A minibinder against a Streptomyces tetratricopeptide repeat protein

The starting design is a 71-residue minibinder that lays two helices against a mostly helical site on a Streptomyces tetratricopeptide repeat protein, shown here as what may be a single domain.

Target: MFTELLGDAVRVLGPDNPDTLDVRHELARWRGRAGDAAGAAAAFAELVLDRIRVQGPDHPHTLLSRHNLALWTGEAGDAPGAAAAFAELVVDRRRVLGPEHPDTVKSARALAHWREQPGPHSHTVQ

Starting design: SEEITRAAEEIFADMISRFRERGARTRAEAAARGPSGEQAERLRRDEVRSEKADIREIVRFGDQVERILDQ

The binder's first helix rests on target Met1, Phe2, Leu5 and Trp30, while its second runs from target Val12 to Arg33, forming salt bridges along the way. All structures and outcomes here are computational predictions, not measurements. Each mutant alters the binder and is compared with the working design, the best so far.

How does p.Val48Ala + p.Asp54Phe change affinity for the target? It probably raises it greatly. Ala48 only grazes target Val12, where valine packed, but Phe54 reaches target Leu5, whereas aspartate had no lasting contact. Replacing a charge beside this hydrophobic patch plausibly helps, though neither mutation is tested alone. This mutant becomes the working design.

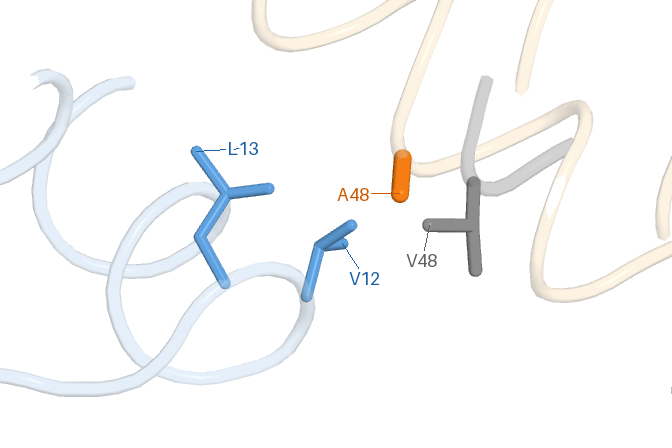
The p.Val48Ala site beside target Val12 and Leu13, with the old side chain gray, the new one orange and target residues blue. In every panel, a dashed line is a polar contact in that particular model; a bond that most other predictions lack is treated as absent in the text.

Is p.Arg56Gln + p.Val65Ile predicted to bind less or more avidly than the working design? Far less avidly. Binder Arg56 paired with target Asp19, and Val65 lay against target Trp30. The mutant cannot be placed reliably on the target, so its contacts offer no explanation. Both mutations are dropped.

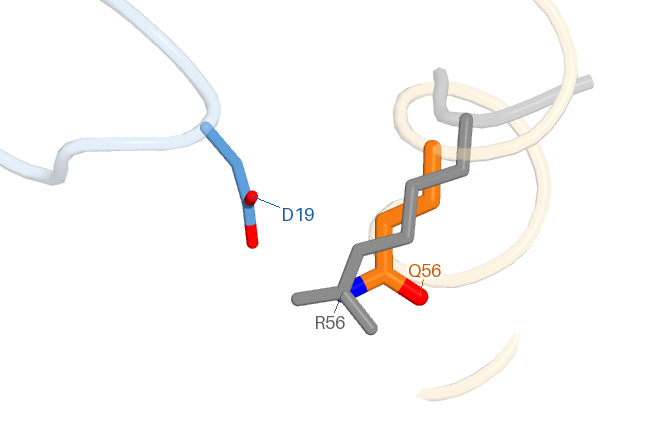
The p.Arg56Gln site beside target Asp19.

How does p.Glu9Leu + p.Glu51Tyr compare with the working design? It probably outperforms it. Leu9 keeps the contact with target Met1 and adds Trp30. Glu51 sat near the like-charged target Asp8; Tyr51 hydrogen-bonds to that residue and lies against target Leu5 and Val12. Both changes appear to suit largely nonpolar surroundings, and both join the working design.

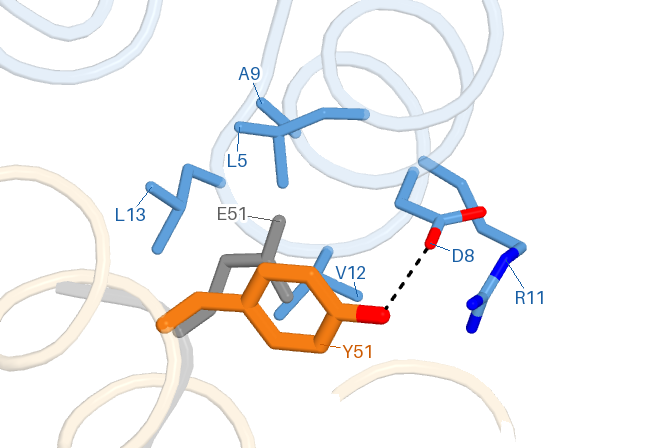
The p.Glu51Tyr site among target Leu5, Asp8, Ala9, Arg11, Val12 and Leu13.

What does p.Ala48Asp + p.Gly62Tyr do to affinity? It probably lowers it sharply, and no dependable binding arrangement emerges. Binder Ala48 brushed target Val12 and Leu13, and Gly62 brushed target Glu26, Arg29 and Trp30. A charge beside hydrophobic residues, or a ring where space is tight, could be responsible. Neither is kept.

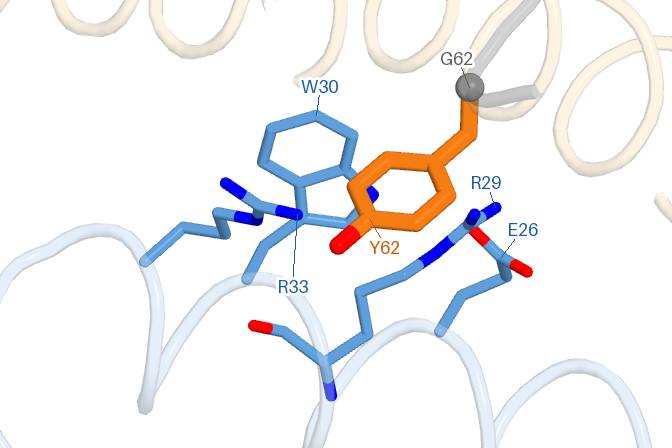
The p.Gly62Tyr variant laid onto the earlier design's pose, near target Glu26, Arg29, Trp30 and Arg33.

Should p.Phe54Tyr + p.Glu66Val bind less or more avidly? Less avidly, by prediction. Tyr54 loses phenylalanine's contact with target Leu5. Val66 touches target Arg29, Trp30 and Arg33 but cannot form glutamate's salt bridges to the arginines, a plausible cost. The working design stands.

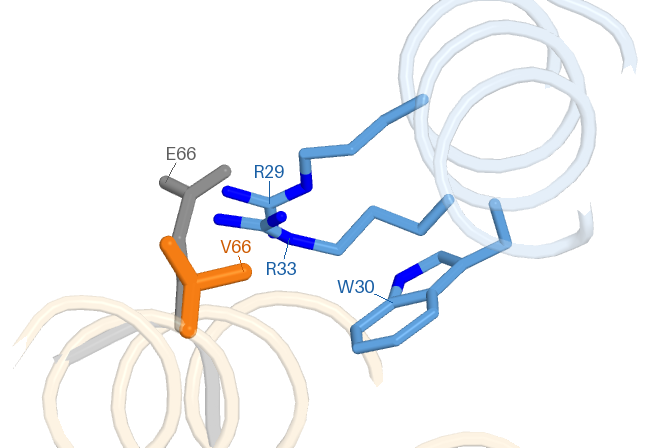
The p.Glu66Val site beside target Arg29, Trp30 and Arg33.

How does p.Arg27Gln + p.Leu69Pro fare against the working design? It probably underperforms it. Gln27 removes a positive charge near target Arg11, but Pro69 gives up leucine's packing on target Trp30 and Arg33, and binder Asp70 loses its bridge to Arg33. Proline may disturb the helix end. The pair is discarded.

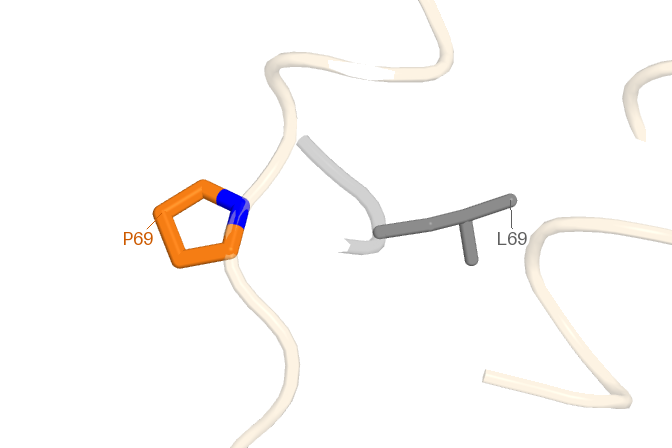
The p.Leu69Pro site, with the old binder laid onto the new pose and no target residue near enough to draw.

How does p.Leu9Met + p.Ile58Val change affinity? It probably leaves it about the same. Met9 covers target Met1 and Trp30 as leucine did, and Val58 still meets target Phe2. Both positions seem to tolerate a similar hydrophobic side chain, but neither mutation is adopted.

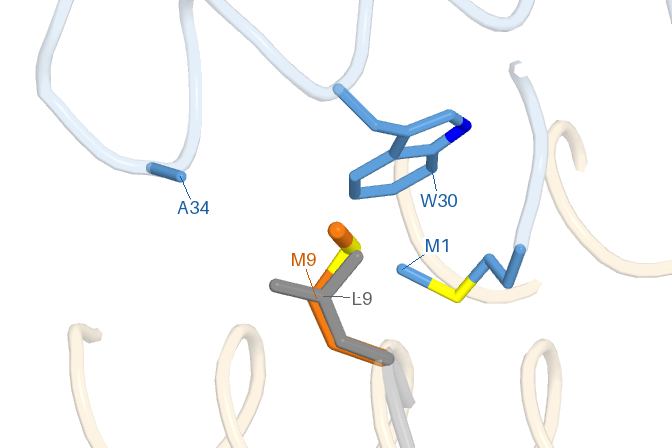
The p.Leu9Met site beside target Met1, Trp30 and Ala34.

Is p.Phe12Gly + p.Glu66Leu expected to bind less or more avidly? Less avidly. Gly12 has no side chain to replace the ring that lay against target Phe2 and Trp30. Leu66, like valine earlier, keeps packing but forfeits the bridges to target Arg29 and Arg33. Either loss could matter, and neither mutation is kept.

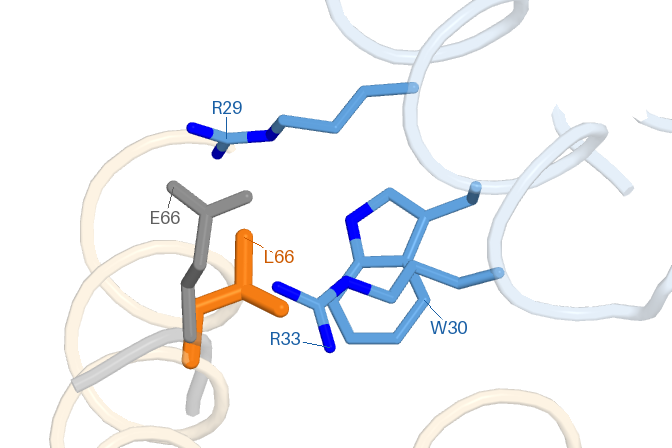
The p.Glu66Leu site beside target Arg29, Trp30 and Arg33.

How does p.Tyr51Lys + p.Ile55Met measure up to the working design? It probably falls far short. Lys51 loses tyrosine's contact with target Leu5 and hydrogen bond to Asp8, and brings a positive charge near target Arg11. Binder Glu47 also loses its bridge to that arginine. Met55 keeps isoleucine's contact with target Val23 but trades Asp19 for Asp8 and Ala9. Lysine looks the likelier culprit, though both are dropped.

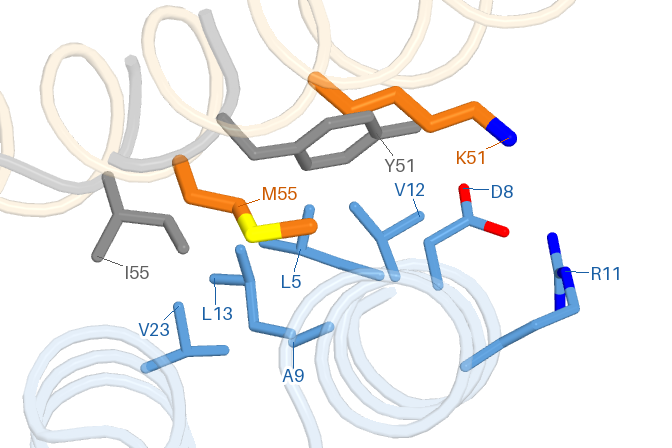
The p.Tyr51Lys and p.Ile55Met sites among target Leu5, Asp8, Ala9, Arg11, Val12, Leu13 and Val23.

What happens to affinity with p.Val59Tyr + p.Leu69Lys? It probably drops steeply. Tyr59 rests on target Glu26 as valine did. Lys69 replaces leucine's packing against target Trp30 and Arg33 with a like charge beside Arg33, suggesting repulsion, although tyrosine's bulk may also contribute. The working design is unchanged.

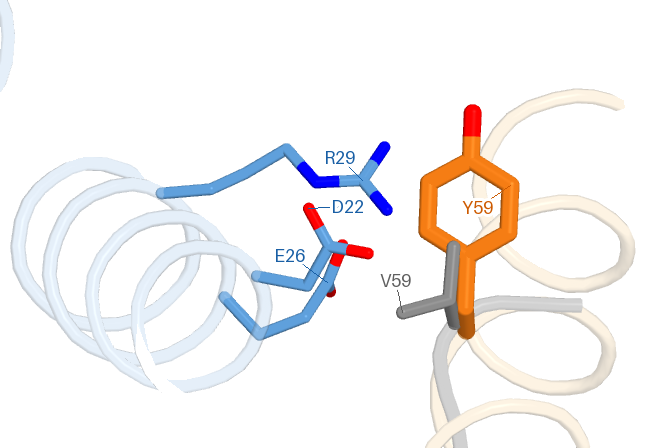
The p.Val59Tyr site beside target Asp22, Glu26 and Arg29.

Would p.Val59Pro + p.Asp63Glu bind less or more avidly? Far less avidly, the prediction says. Pro59 scarcely reaches target Glu26, Glu63 loses aspartate's bridge to target Arg29, and binder Leu69 comes away from target Trp30 and Arg33. A mid-helix proline could distort this whole stretch. Neither mutation is retained.

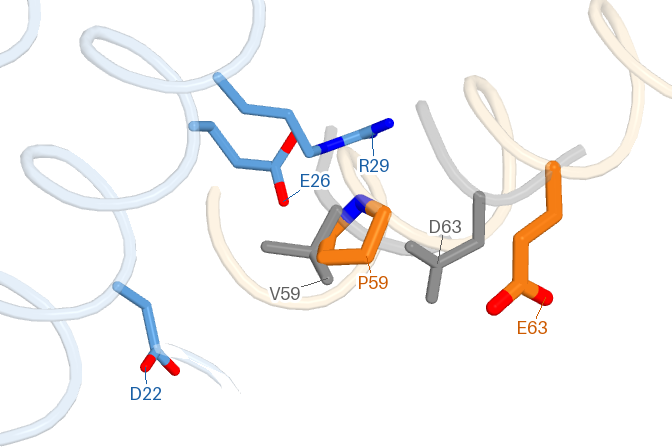
The p.Val59Pro and p.Asp63Glu sites near target Asp22, Glu26 and Arg29.

How does p.Phe12Tyr + p.Arg27Ile compare with the working design? It probably does worse. Tyr12 still lies against target Phe2 and Trp30 and adds a hydrogen bond to Trp30, while Ile27 removes the like charge near target Arg11. These contacts do not explain the decline, and the pair is set aside.

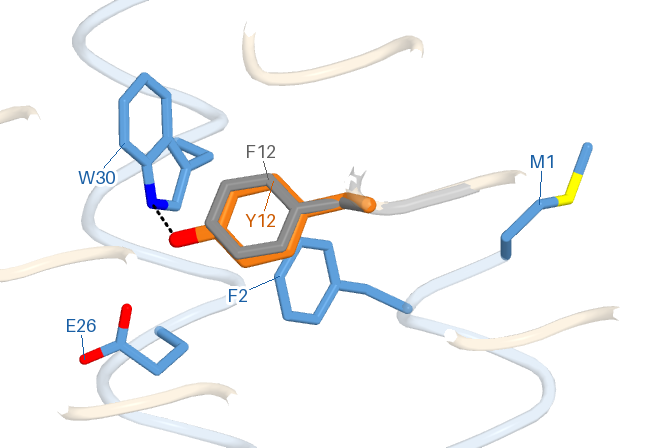
The p.Phe12Tyr site among target Met1, Phe2, Glu26 and Trp30.

How does p.Phe12Tyr + p.Lys52Glu change affinity? It probably lowers it. Tyr12 now hydrogen-bonds to target Glu26 and Trp30. Glu52 keeps lysine's packing on target Leu13 and Asp19 but puts a negative charge beside that aspartate. With tyrosine in both of these mutants, its hydroxyl may be costly to bury, though it is never tested alone. Both mutations are dropped.

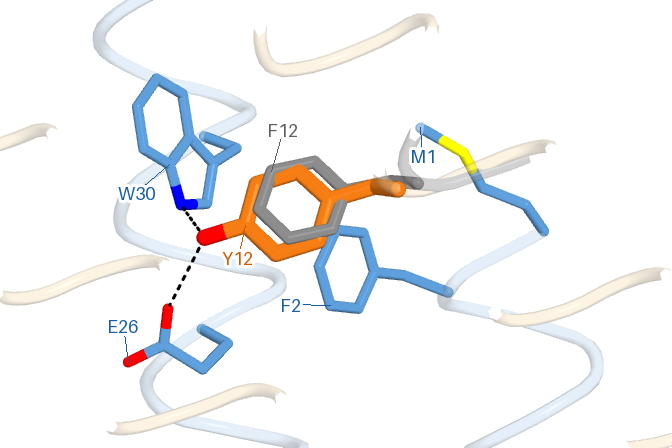
The p.Phe12Tyr site in this mutant, with target Met1, Phe2, Glu26 and Trp30.

Is p.Phe12Leu + p.Glu66Asp predicted to bind less or more avidly? About equally avidly. Leu12 preserves the contacts with target Phe2 and Trp30, and Asp66 preserves the bridges to target Arg29 and Arg33. Hydrophobic character at the first position and negative charge at the second seem to matter more than exact shape. The working design stays.

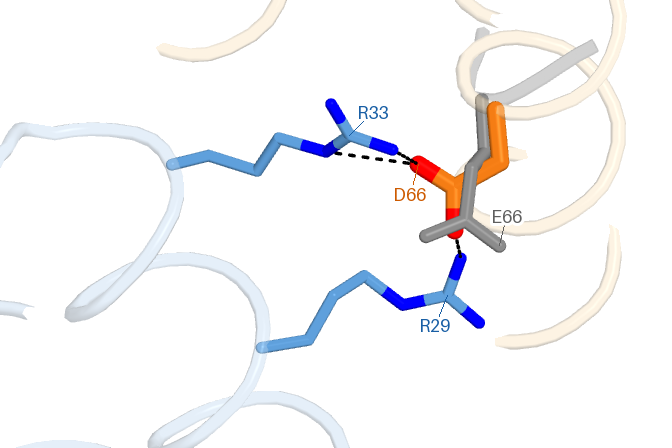
The p.Glu66Asp site beside target Arg29 and Arg33.

How does p.Leu9Arg + p.Ala13Gln fare against the working design? It probably underperforms it. Arg9 still meets target Met1 but loses Trp30, and Gln13 only skims Met1, where alanine packed. Long polar side chains appear ill suited to this hydrophobic patch, and neither is kept.

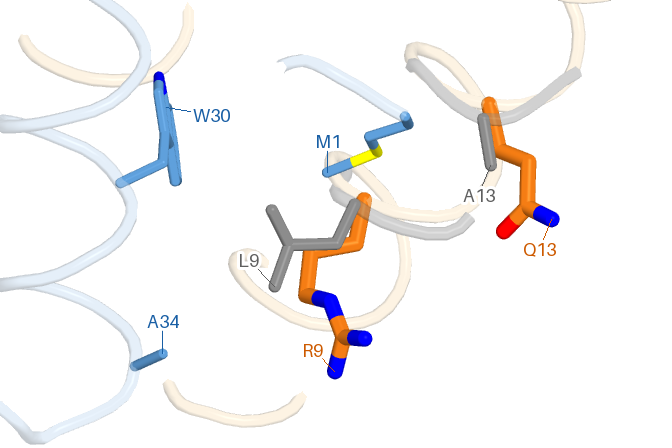
The p.Leu9Arg and p.Ala13Gln sites near target Met1, Trp30 and Ala34.

What does p.Pro35Ser + p.Phe54Val do to affinity? It probably changes it little. Binder position 35 lies in a loop and makes no lasting target contact with either residue. Val54 loses the contact with target Leu5, so the ring looks dispensable, and the earlier gain may have owed more to removing Asp54 or to Ala48. The mutant is not adopted.

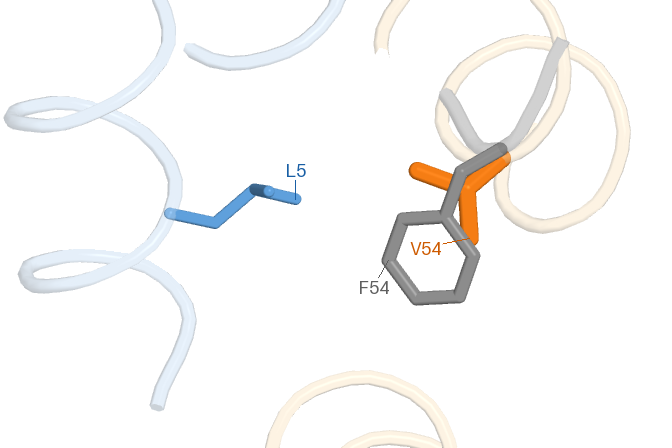
The p.Phe54Val site beside target Leu5.

Should p.Arg56Leu + p.Glu66Asp bind less or more avidly? About equally, by prediction. Leu56 gives up the bridge to target Asp19, while Asp66 again pairs with target Arg29 and Arg33. The Asp19 bridge thus seems optional, which casts suspicion on p.Val65Ile in the earlier p.Arg56Gln mutant without proving it responsible. The working design is retained.

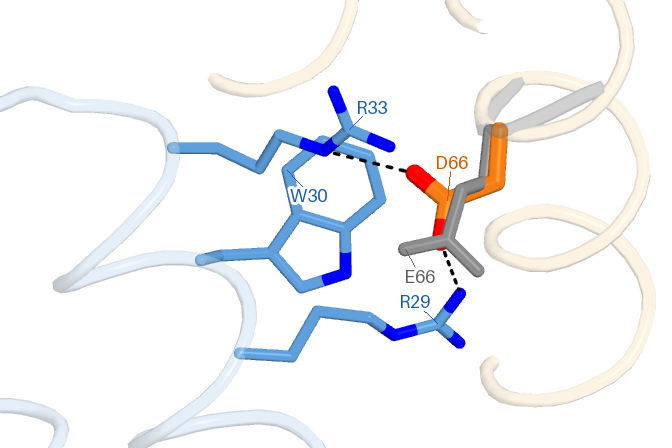
The p.Glu66Asp site with target Arg29, Trp30 and Arg33.

The best design overall carries p.Glu9Leu + p.Val48Ala + p.Glu51Tyr + p.Asp54Phe. It is predicted to bind far better than the starting design, with a confidently modelled interface.

Final design: SEEITRAALEIFADMISRFRERGARTRAEAAARGPSGEQAERLRRDEARSYKAFIREIVRFGDQVERILDQ

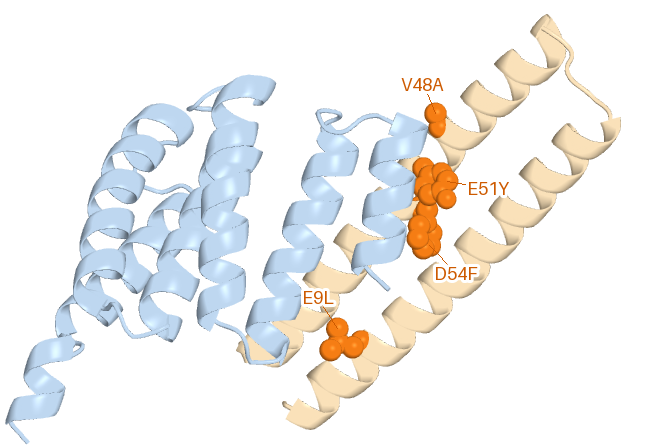
The final complex, with the target pale blue, the binder pale orange and side chains that differ from the start as orange spheres.

Although paired mutations leave individual effects uncertain, the predictions favor nonpolar cover for target Met1, Phe2, Leu5 and Trp30. That means leucine or methionine at binder position 9, phenylalanine or leucine at 12, isoleucine or valine at 58, and leucine at 69, with Ala13 and Val65 best left alone. Near target Leu5, Asp8 and Val12, they favor tyrosine at binder position 51, alanine at 48, and phenylalanine or valine at 54. Target Arg29 and Arg33 appear to want acidic partners, supplied by binder Asp63, Asp70 and either glutamate or aspartate at 66.

The predictions argue against like charges facing the target, as with binder Lys51, Glu52 or Lys69, and against polar groups in the hydrophobic patches. Proline in the second helix, glycine or tyrosine at binder position 12, and tyrosine at 59 or 62 also appear only in mutants predicted to bind more weakly.